# Mutating a nanobody against the repressor ArsD

The target is ArsD, an arsenical resistance operon transcriptional repressor from the Asgard group, or possibly one domain of it.

Target sequence: MKDIKKRKHKMNELIIFEMDLTGGTCGFPAPIPGLKPADQIRNELIRRNRIINNLKSTFNIEIERIFLKNVSFLNNEIVKNFIFNQGIDAMPVFLLDGNKIVHHGSFPDLDIISQILSKEIPKKSE

Starting nanobody: QVQLQESGGGLVQAGGSLRLSCAASGSISVINSMGWYRQAPGKQREFVAISIEEINLMAGSVKGRFTISRDNAKNTVYLQMNSLEPEDTAVYYCNVWYEDIDYWGQGTQVTVSA

Predicted complex (target, then binder):
Amino acid sequence: MKDIKKRKHKMNELIIFEMDLTGGTCGFPAPIPGLKPADQIRNELIRRNRIINNLKSTFNIEIERIFLKNVSFLNNEIVKNFIFNQGIDAMPVFLLDGNKIVHHGSFPDLDIISQILSKEIPKKSE
Amino acid sequence: QVQLQESGGGLVQAGGSLRLSCAASGSISVINSMGWYRQAPGKQREFVAISIEEINLMAGSVKGRFTISRDNAKNTVYLQMNSLEPEDTAVYYCNVWYEDIDYWGQGTQVTVSA
Repeated sequence: MKDIKKRKHKMNELIIFEMDLTGGTCGFPAPIPGLKPADQIRNELIRRNRIINNLKSTFNIEIERIFLKNVSFLNNEIVKNFIFNQGIDAMPVFLLDGNKIVHHGSFPDLDIISQILSKEIPKKSE
Repeated sequence: QVQLQESGGGLVQAGGSLRLSCAASGSISVINSMGWYRQAPGKQREFVAISIEEINLMAGSVKGRFTISRDNAKNTVYLQMNSLEPEDTAVYYCNVWYEDIDYWGQGTQVTVSA
């Protein structure tokens, strides 16, 4: 029985619960003077995509993004209750393996997210 | 497709109240989310409130002053705005997410005078 738990490392899953950036500033950098709001939103979307791609390259992990409007958003009771109690400022929420919130309230840079995940799961070989 | 009709905007003095309505029409079965966003001149569109299934979420800046509600039989969402401040002056947009498409209303102007 115990050998089954140690026999195979299954792929971890990270689910990132996000707001649609066109709808708000939660987890979004402060406005930059001289830069149009649409450009700030586009740059942040690019930054987040790059971070997610790098995390997939660094860790043996599946990453799913669920936006506030998606029907799947409310399927996880832990995150649903967390956001209900904390409010919109709790977003984005980083949920590991369906049961552990490892980060919330911001979308940090790659080095910070990598540090957080390294405490929970191993990096890929190389 | 989905057509959205906002109403209830206008001019009001600070401390006053307004109630916005947004009715969705067309060939519609179940609407997943209905919400409100606002845009002041020169600013980005900002989240105000959303109703998703059994959860209502409000922006921190309006929590306690604004209330979102929804009549699913009429496919209508409401925004009750109390204790209005000049900073609430904006065009308010209804948003509906239906079958993976965002639908937006034309917007209704809310102006709060000092």

Numbering runs sequentially along each chain, with no antibody scheme. The site on the target includes loop residues Gly24, Thr25, Leu68 and Lys69, and helical residues Gly23, Val71, Leu74, Lys80, Ile83, Phe84 and Ile88. All structures and binding effects here are computed rather than measured, and may be mistaken.

Mutations are always in the nanobody. Each mutant is made from the best design so far and compared with it.

## Leu57Phe and Trp97Phe

Leu57 in CDR2 rests on target Ile83 and Ile88, and Trp97 in CDR3 on target Lys69. What does phenylalanine at both positions do?

Result: Predicted binding is stronger, and both mutations are kept. Phe57 adds target Leu68, Phe73 and Leu74, while Phe97 stays on Lys69. Nanobody Glu54 loses its salt bridge to target Lys80. The ring at 57 probably fills the hydrophobic patch better, though neither mutation is tested alone.

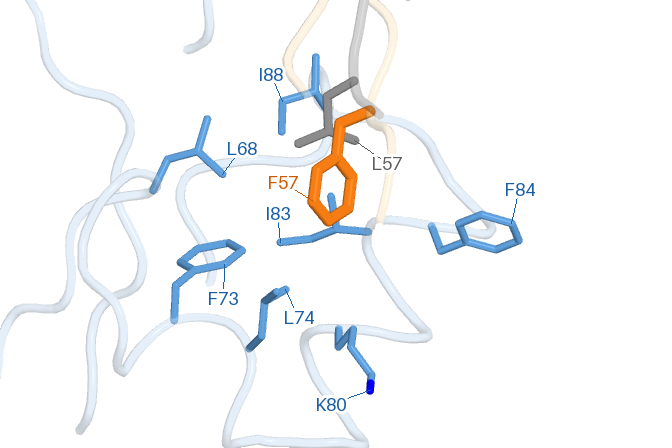
Leu57Phe among target Leu68, Phe73, Leu74, Ile83 and Ile88, with the old side chain gray, the new one orange and target residues blue. Here and below, any dashes link polar atoms that lie close in one sampled model; the text counts only contacts that most of the models share.

## Ile52Leu and Phe97Glu

Ile52 in CDR2 contacts target Leu68 and Leu74, and Phe97 lies against target Lys69. How do an isomer and an acid fare?

Result: The mutant scores far below the best design so far, with no reliable binding pose. Glutamate could pair with lysine, but losing the ring may cost more. Leu52 could also be responsible.

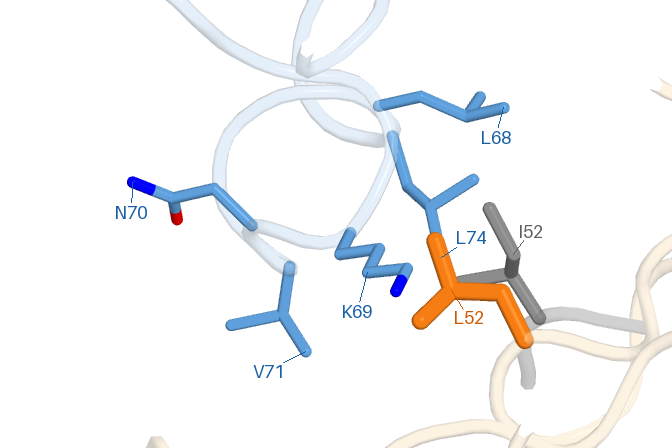
Ile52Leu near target Leu68, Lys69 and Leu74.

## Asn32Phe and Ile50Trp

Asn32 in CDR1 hydrogen-bonds to the backbone of target Lys69, and Ile50 in CDR2 touches target Leu68 and Lys69. What follows from two large aromatics?

Result: The predicted effect is about neutral, and neither is kept. The nanobody docks differently: Phe32 meets target Leu45, Ile46 and Asn49, while Trp50 meets target Ile41, Arg42 and Leu45 and hydrogen-bonds to the Ala38 backbone. The rings may suit this other surface instead.

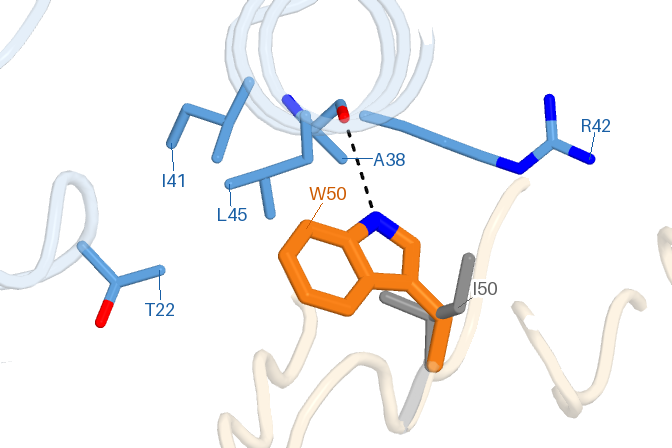
Ile50Trp near target Ala38, Ile41, Arg42 and Leu45, with the old binder laid onto the new pose.

## Ile52Met and Ile55Trp

Both CDR2 isoleucines touch target Leu74, and Ile52 also touches Leu68. What happens with longer side chains?

Result: This mutant comes out ahead in the prediction and becomes the best design so far. Met52 adds target Lys69, and Trp55 spans target Leu74, Lys80 and Phe84. A flexible chain and a broad ring plausibly cover more nonpolar surface, but their shares cannot be separated.

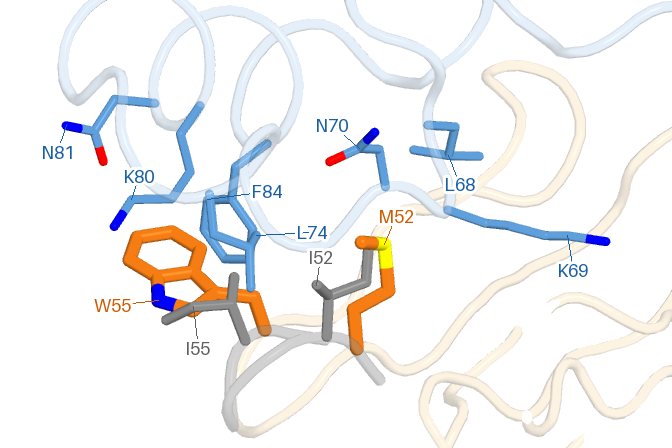
Ile52Met and Ile55Trp with target Leu68, Lys69, Leu74, Lys80 and Phe84.

## Met52Ile and Glu53Ala

Met52 touches target Leu68, Lys69 and Leu74, and neighbouring Glu53 leans on Leu74. What does shortening both do?

Result: Predicted binding is weaker. Ile52 no longer reaches Lys69, and Ala53 only grazes Leu74. Either loss of packing could explain the drop.

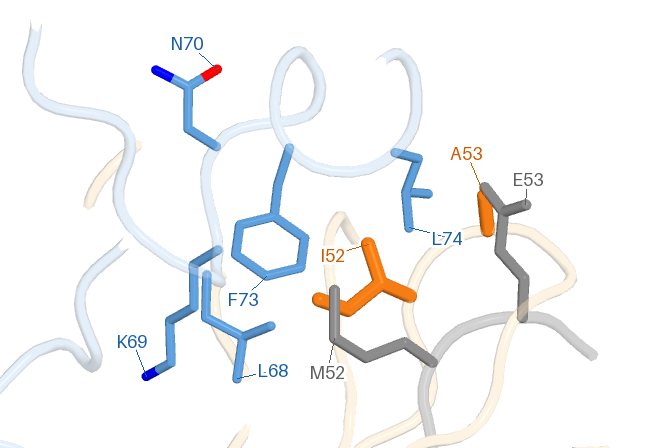
Met52Ile and Glu53Ala near target Leu68, Lys69 and Leu74.

## Glu53Tyr and Asn56Gln

In CDR2, Glu53 contacts target Leu74, while Asn56 just brushes target Phe84. How does enlarging both turn out?

Result: The pair is predicted to be very damaging. Tyr53 touches target Val71 as well as Leu74, and Gln56 remains marginal. These contacts do not explain the loss.

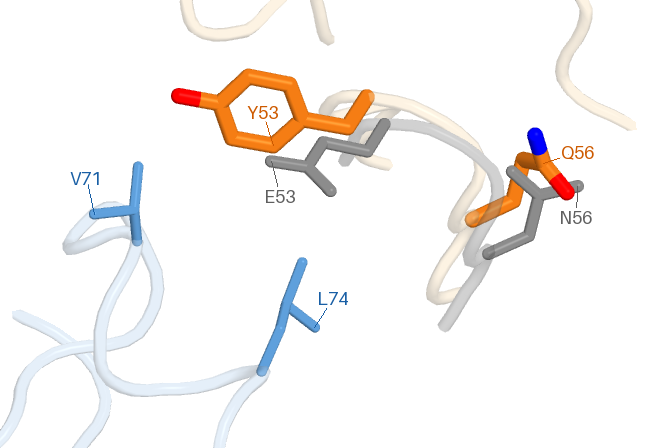
Glu53Tyr and Asn56Gln, with target Val71 and Leu74.

## Ser33Tyr and Asp102Ser

Ser33 in CDR1 hardly reaches target Lys69, whereas Asp102 in CDR3 forms a salt bridge with it. What if the first grows and the second loses its charge?

Result: The predicted effect is strongly negative, and no dependable pose emerges. Serine cannot form the salt bridge, and tyrosine may crowd the lysine's loop. Either could be the cause.

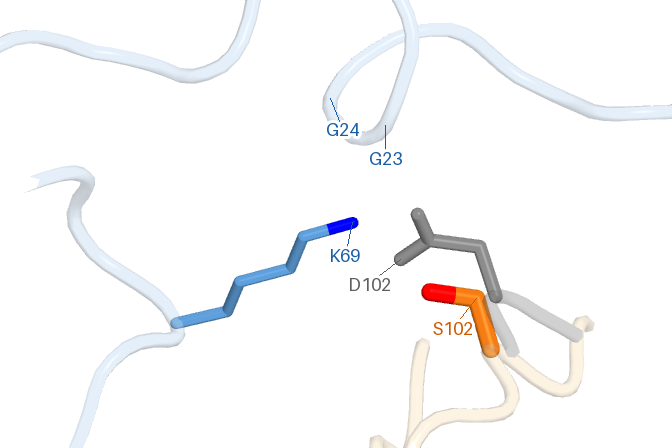
Asp102Ser near target Gly23, Gly24 and Lys69.

## Met52Asp and Phe57Met

Met52 covers target Leu68, Lys69 and Leu74, and Phe57 sits among target Phe73, Leu74, Ile83 and Phe84. How do aspartate and methionine compare?

Result: The mutant falls far behind in the prediction, and its pose is uncertain. Burying a charge beside leucines is likely costly, and Met57 may fill the patch less well than a ring.

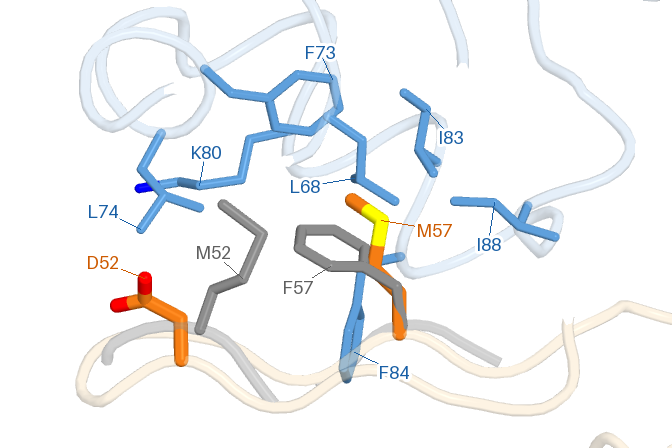
Phe57Met and Met52Asp near target Leu68, Leu74, Ile83 and Phe84, with the mutant laid onto the earlier design's pose.

## Asn95Tyr

Asn95 in CDR3 hydrogen-bonds to target Lys69. What does tyrosine do in its place?

Result: The mutation is predicted to be advantageous and is carried forward. Tyr95 packs against Lys69, probably exploiting the lysine's long hydrocarbon chain. Nanobody Ser33, Arg45 and Phe47 gain hydrogen bonds to the target backbone at Lys69, Gly23 and Thr25, respectively, although Phe57 leaves target Phe73. Some of the benefit may therefore be indirect.

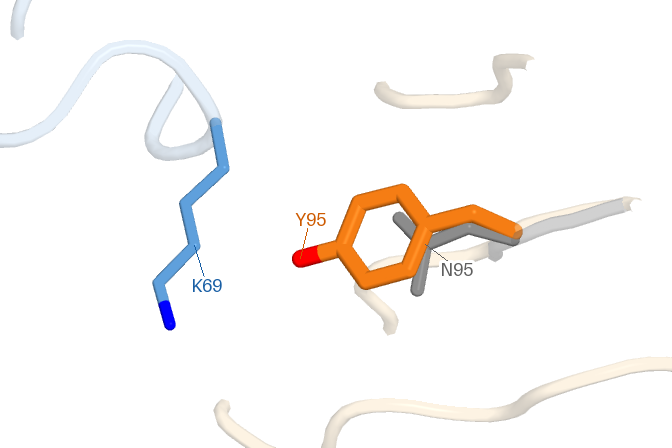
Asn95Tyr beside target Lys69, with the old binder laid onto the new pose.

## Met58Tyr

Met58 in CDR2 only skims target Ile88. Does a ring here matter?

Result: It is predicted to be tolerated, without gain, and is not kept. Tyr58 is just as peripheral, which probably explains the lack of effect.

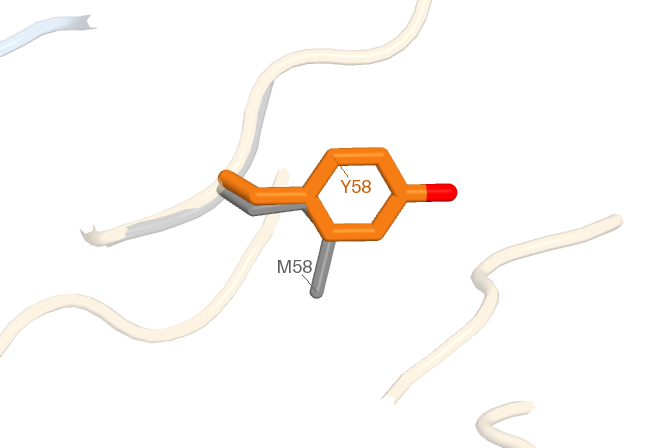
Met58Tyr, with no target residue close enough to be drawn.

## Ser33Thr and Met58Tyr

Ser33 now hydrogen-bonds to the backbone of target Lys69, and Met58 lies at the fringe of target Ile88. What does changing both do?

Result: The mutant scores level with the best design so far, which stays. Thr33 retains the bond and adds packing on Lys69, apparently to little effect. Tyr58 remains marginal.

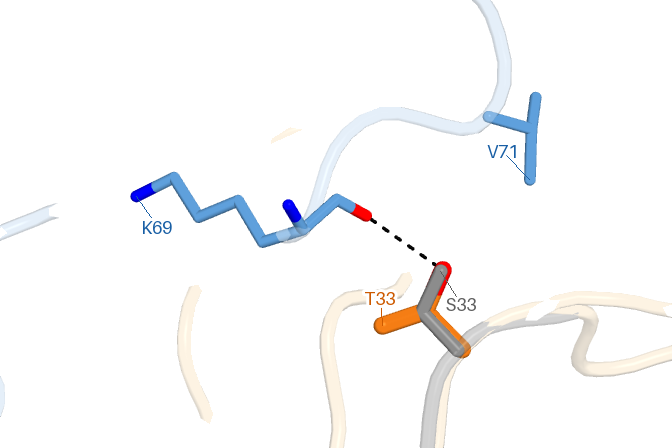
Ser33Thr near target Lys69 and Val71.

## Ser29Phe and Ser33Thr

Ser29 in CDR1 has no consistent target contact, while Ser33 bonds to the backbone of target Lys69. What comes of enlarging both?

Result: Predicted binding is about the same, and neither is adopted. Phe29 finds no steady partner, Thr33 again bonds to and touches Lys69, and nanobody Asn32 slips off target Val71.

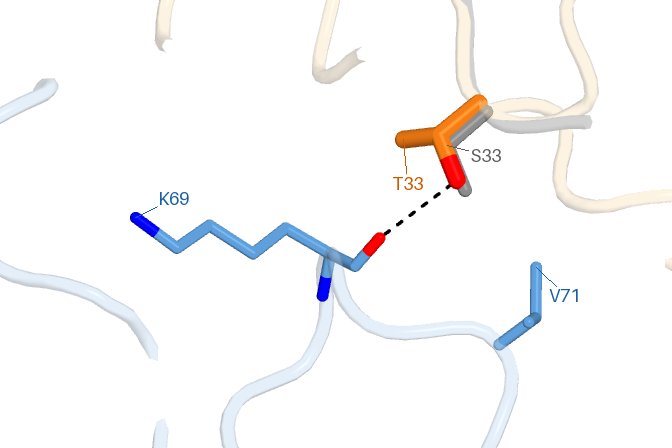
Ser33Thr beside target Lys69 and Val71.

## Tyr95Ser and Phe97Tyr

Both CDR3 rings lie against target Lys69, and Phe97 also touches target Asn70. What if one ring is removed and the other gains a hydroxyl?

Result: The predicted effect is negative. Tyr97 keeps both contacts, but Ser95 has no stable partner. The missing ring at 95 is the likelier cause, though the mutations come together.

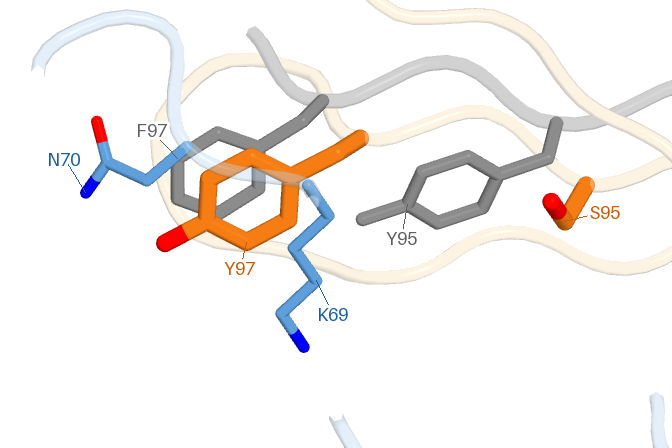
Phe97Tyr and Tyr95Ser near target Lys69 and Asn70.

## Asn32Met and Asp102Phe

Asn32 touches target Val71. Asp102 pairs with target Lys69 but also lies near the like-charged target Asp20. How do two hydrophobic replacements fare?

Result: Predicted binding is much weaker. Met32 stays on Val71, and Phe102 contacts target Gly23, Gly24 and Lys69, while nanobody Tyr37 loses both glycines. The salt bridge may be worth more than any relief from repulsion, consistent with the Asp102Ser mutant, but both cases include a second mutation.

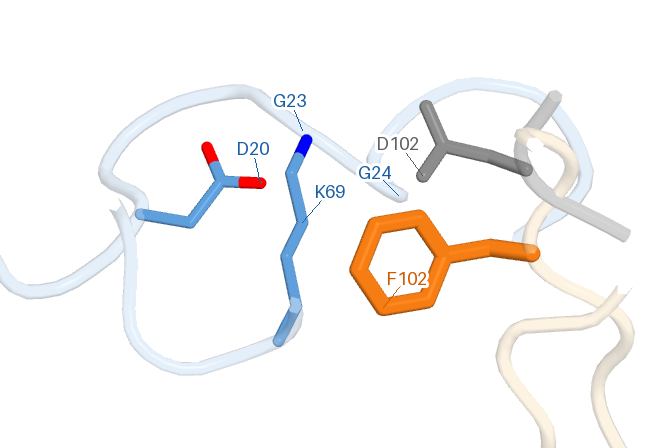
Asp102Phe with target Asp20, Gly23, Gly24 and Lys69.

## Ser33Thr

Ser33 hydrogen-bonds to the backbone of target Lys69. What does an added methyl group do alone?

Result: The prediction is essentially unchanged, so serine stays. Threonine preserves the bond, and its extra packing on Lys69 seems to add little.

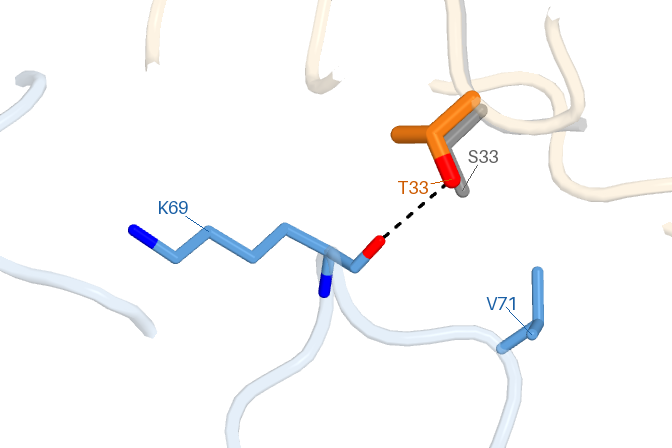
Ser33Thr with target Lys69 and Val71.

## Glu53Gly and Tyr95Thr

Glu53 rests on target Val71 and Leu74, and Tyr95 on target Lys69. What do two small residues do here?

Result: The mutant scores far below the best design so far. Gly53 scarcely reaches either partner, and Thr95 makes no lasting contact. Lost packing at either position could be responsible, and glycine may also loosen CDR2.

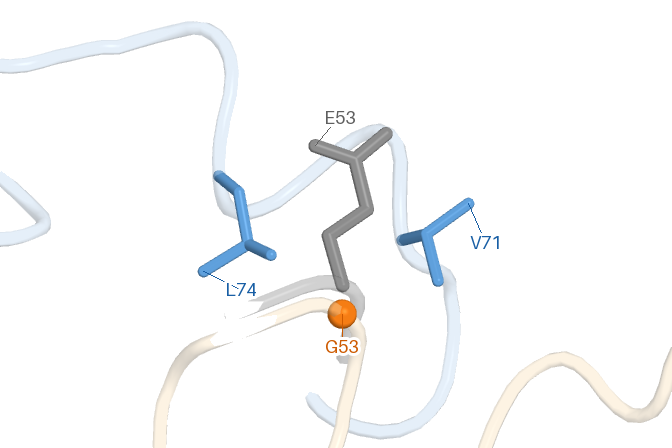
Glu53Gly near target Val71 and Leu74.

## The final design

The best design overall carries Ile52Met, Ile55Trp, Leu57Phe, Asn95Tyr and Trp97Phe. Its predicted binding is far stronger than that of the starting nanobody, and its interface is modelled with confidence.

Final sequence: QVQLQESGGGLVQAGGSLRLSCAASGSISVINSMGWYRQAPGKQREFVAISMEEWNFMAGSVKGRFTISRDNAKNTVYLQMNSLEPEDTAVYYCYVFYEDIDYWGQGTQVTVSA

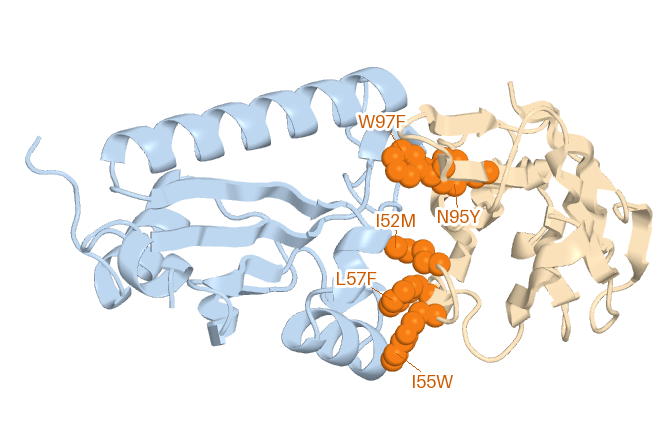
The final complex, with the target pale blue, the binder pale orange and side chains that differ from the start as orange spheres.

## What this target wants

The predictions favor large nonpolar side chains in CDR2. Nanobody Met52, Trp55 and Phe57, with Ile50, cover the target patch of Leu68, Leu74, Ile83, Phe84 and Ile88. They also favor surrounding target Lys69 with rings at nanobody positions 95 and 97, aspartate at 102, and serine or threonine at 33 to bond to its backbone. Framework residues Tyr37, Gln44, Arg45, Phe47 and Trp104 hold target Gly23 to Thr25.

The predictions argue against acids at nanobody positions 52 and 97, small residues at 95, and replacing Glu53 or Asp102, although each warning rests on double mutants. Aromatics at 32 and 50 together shift the modelled pose, while those tried at 29 and 58 bring no predicted gain.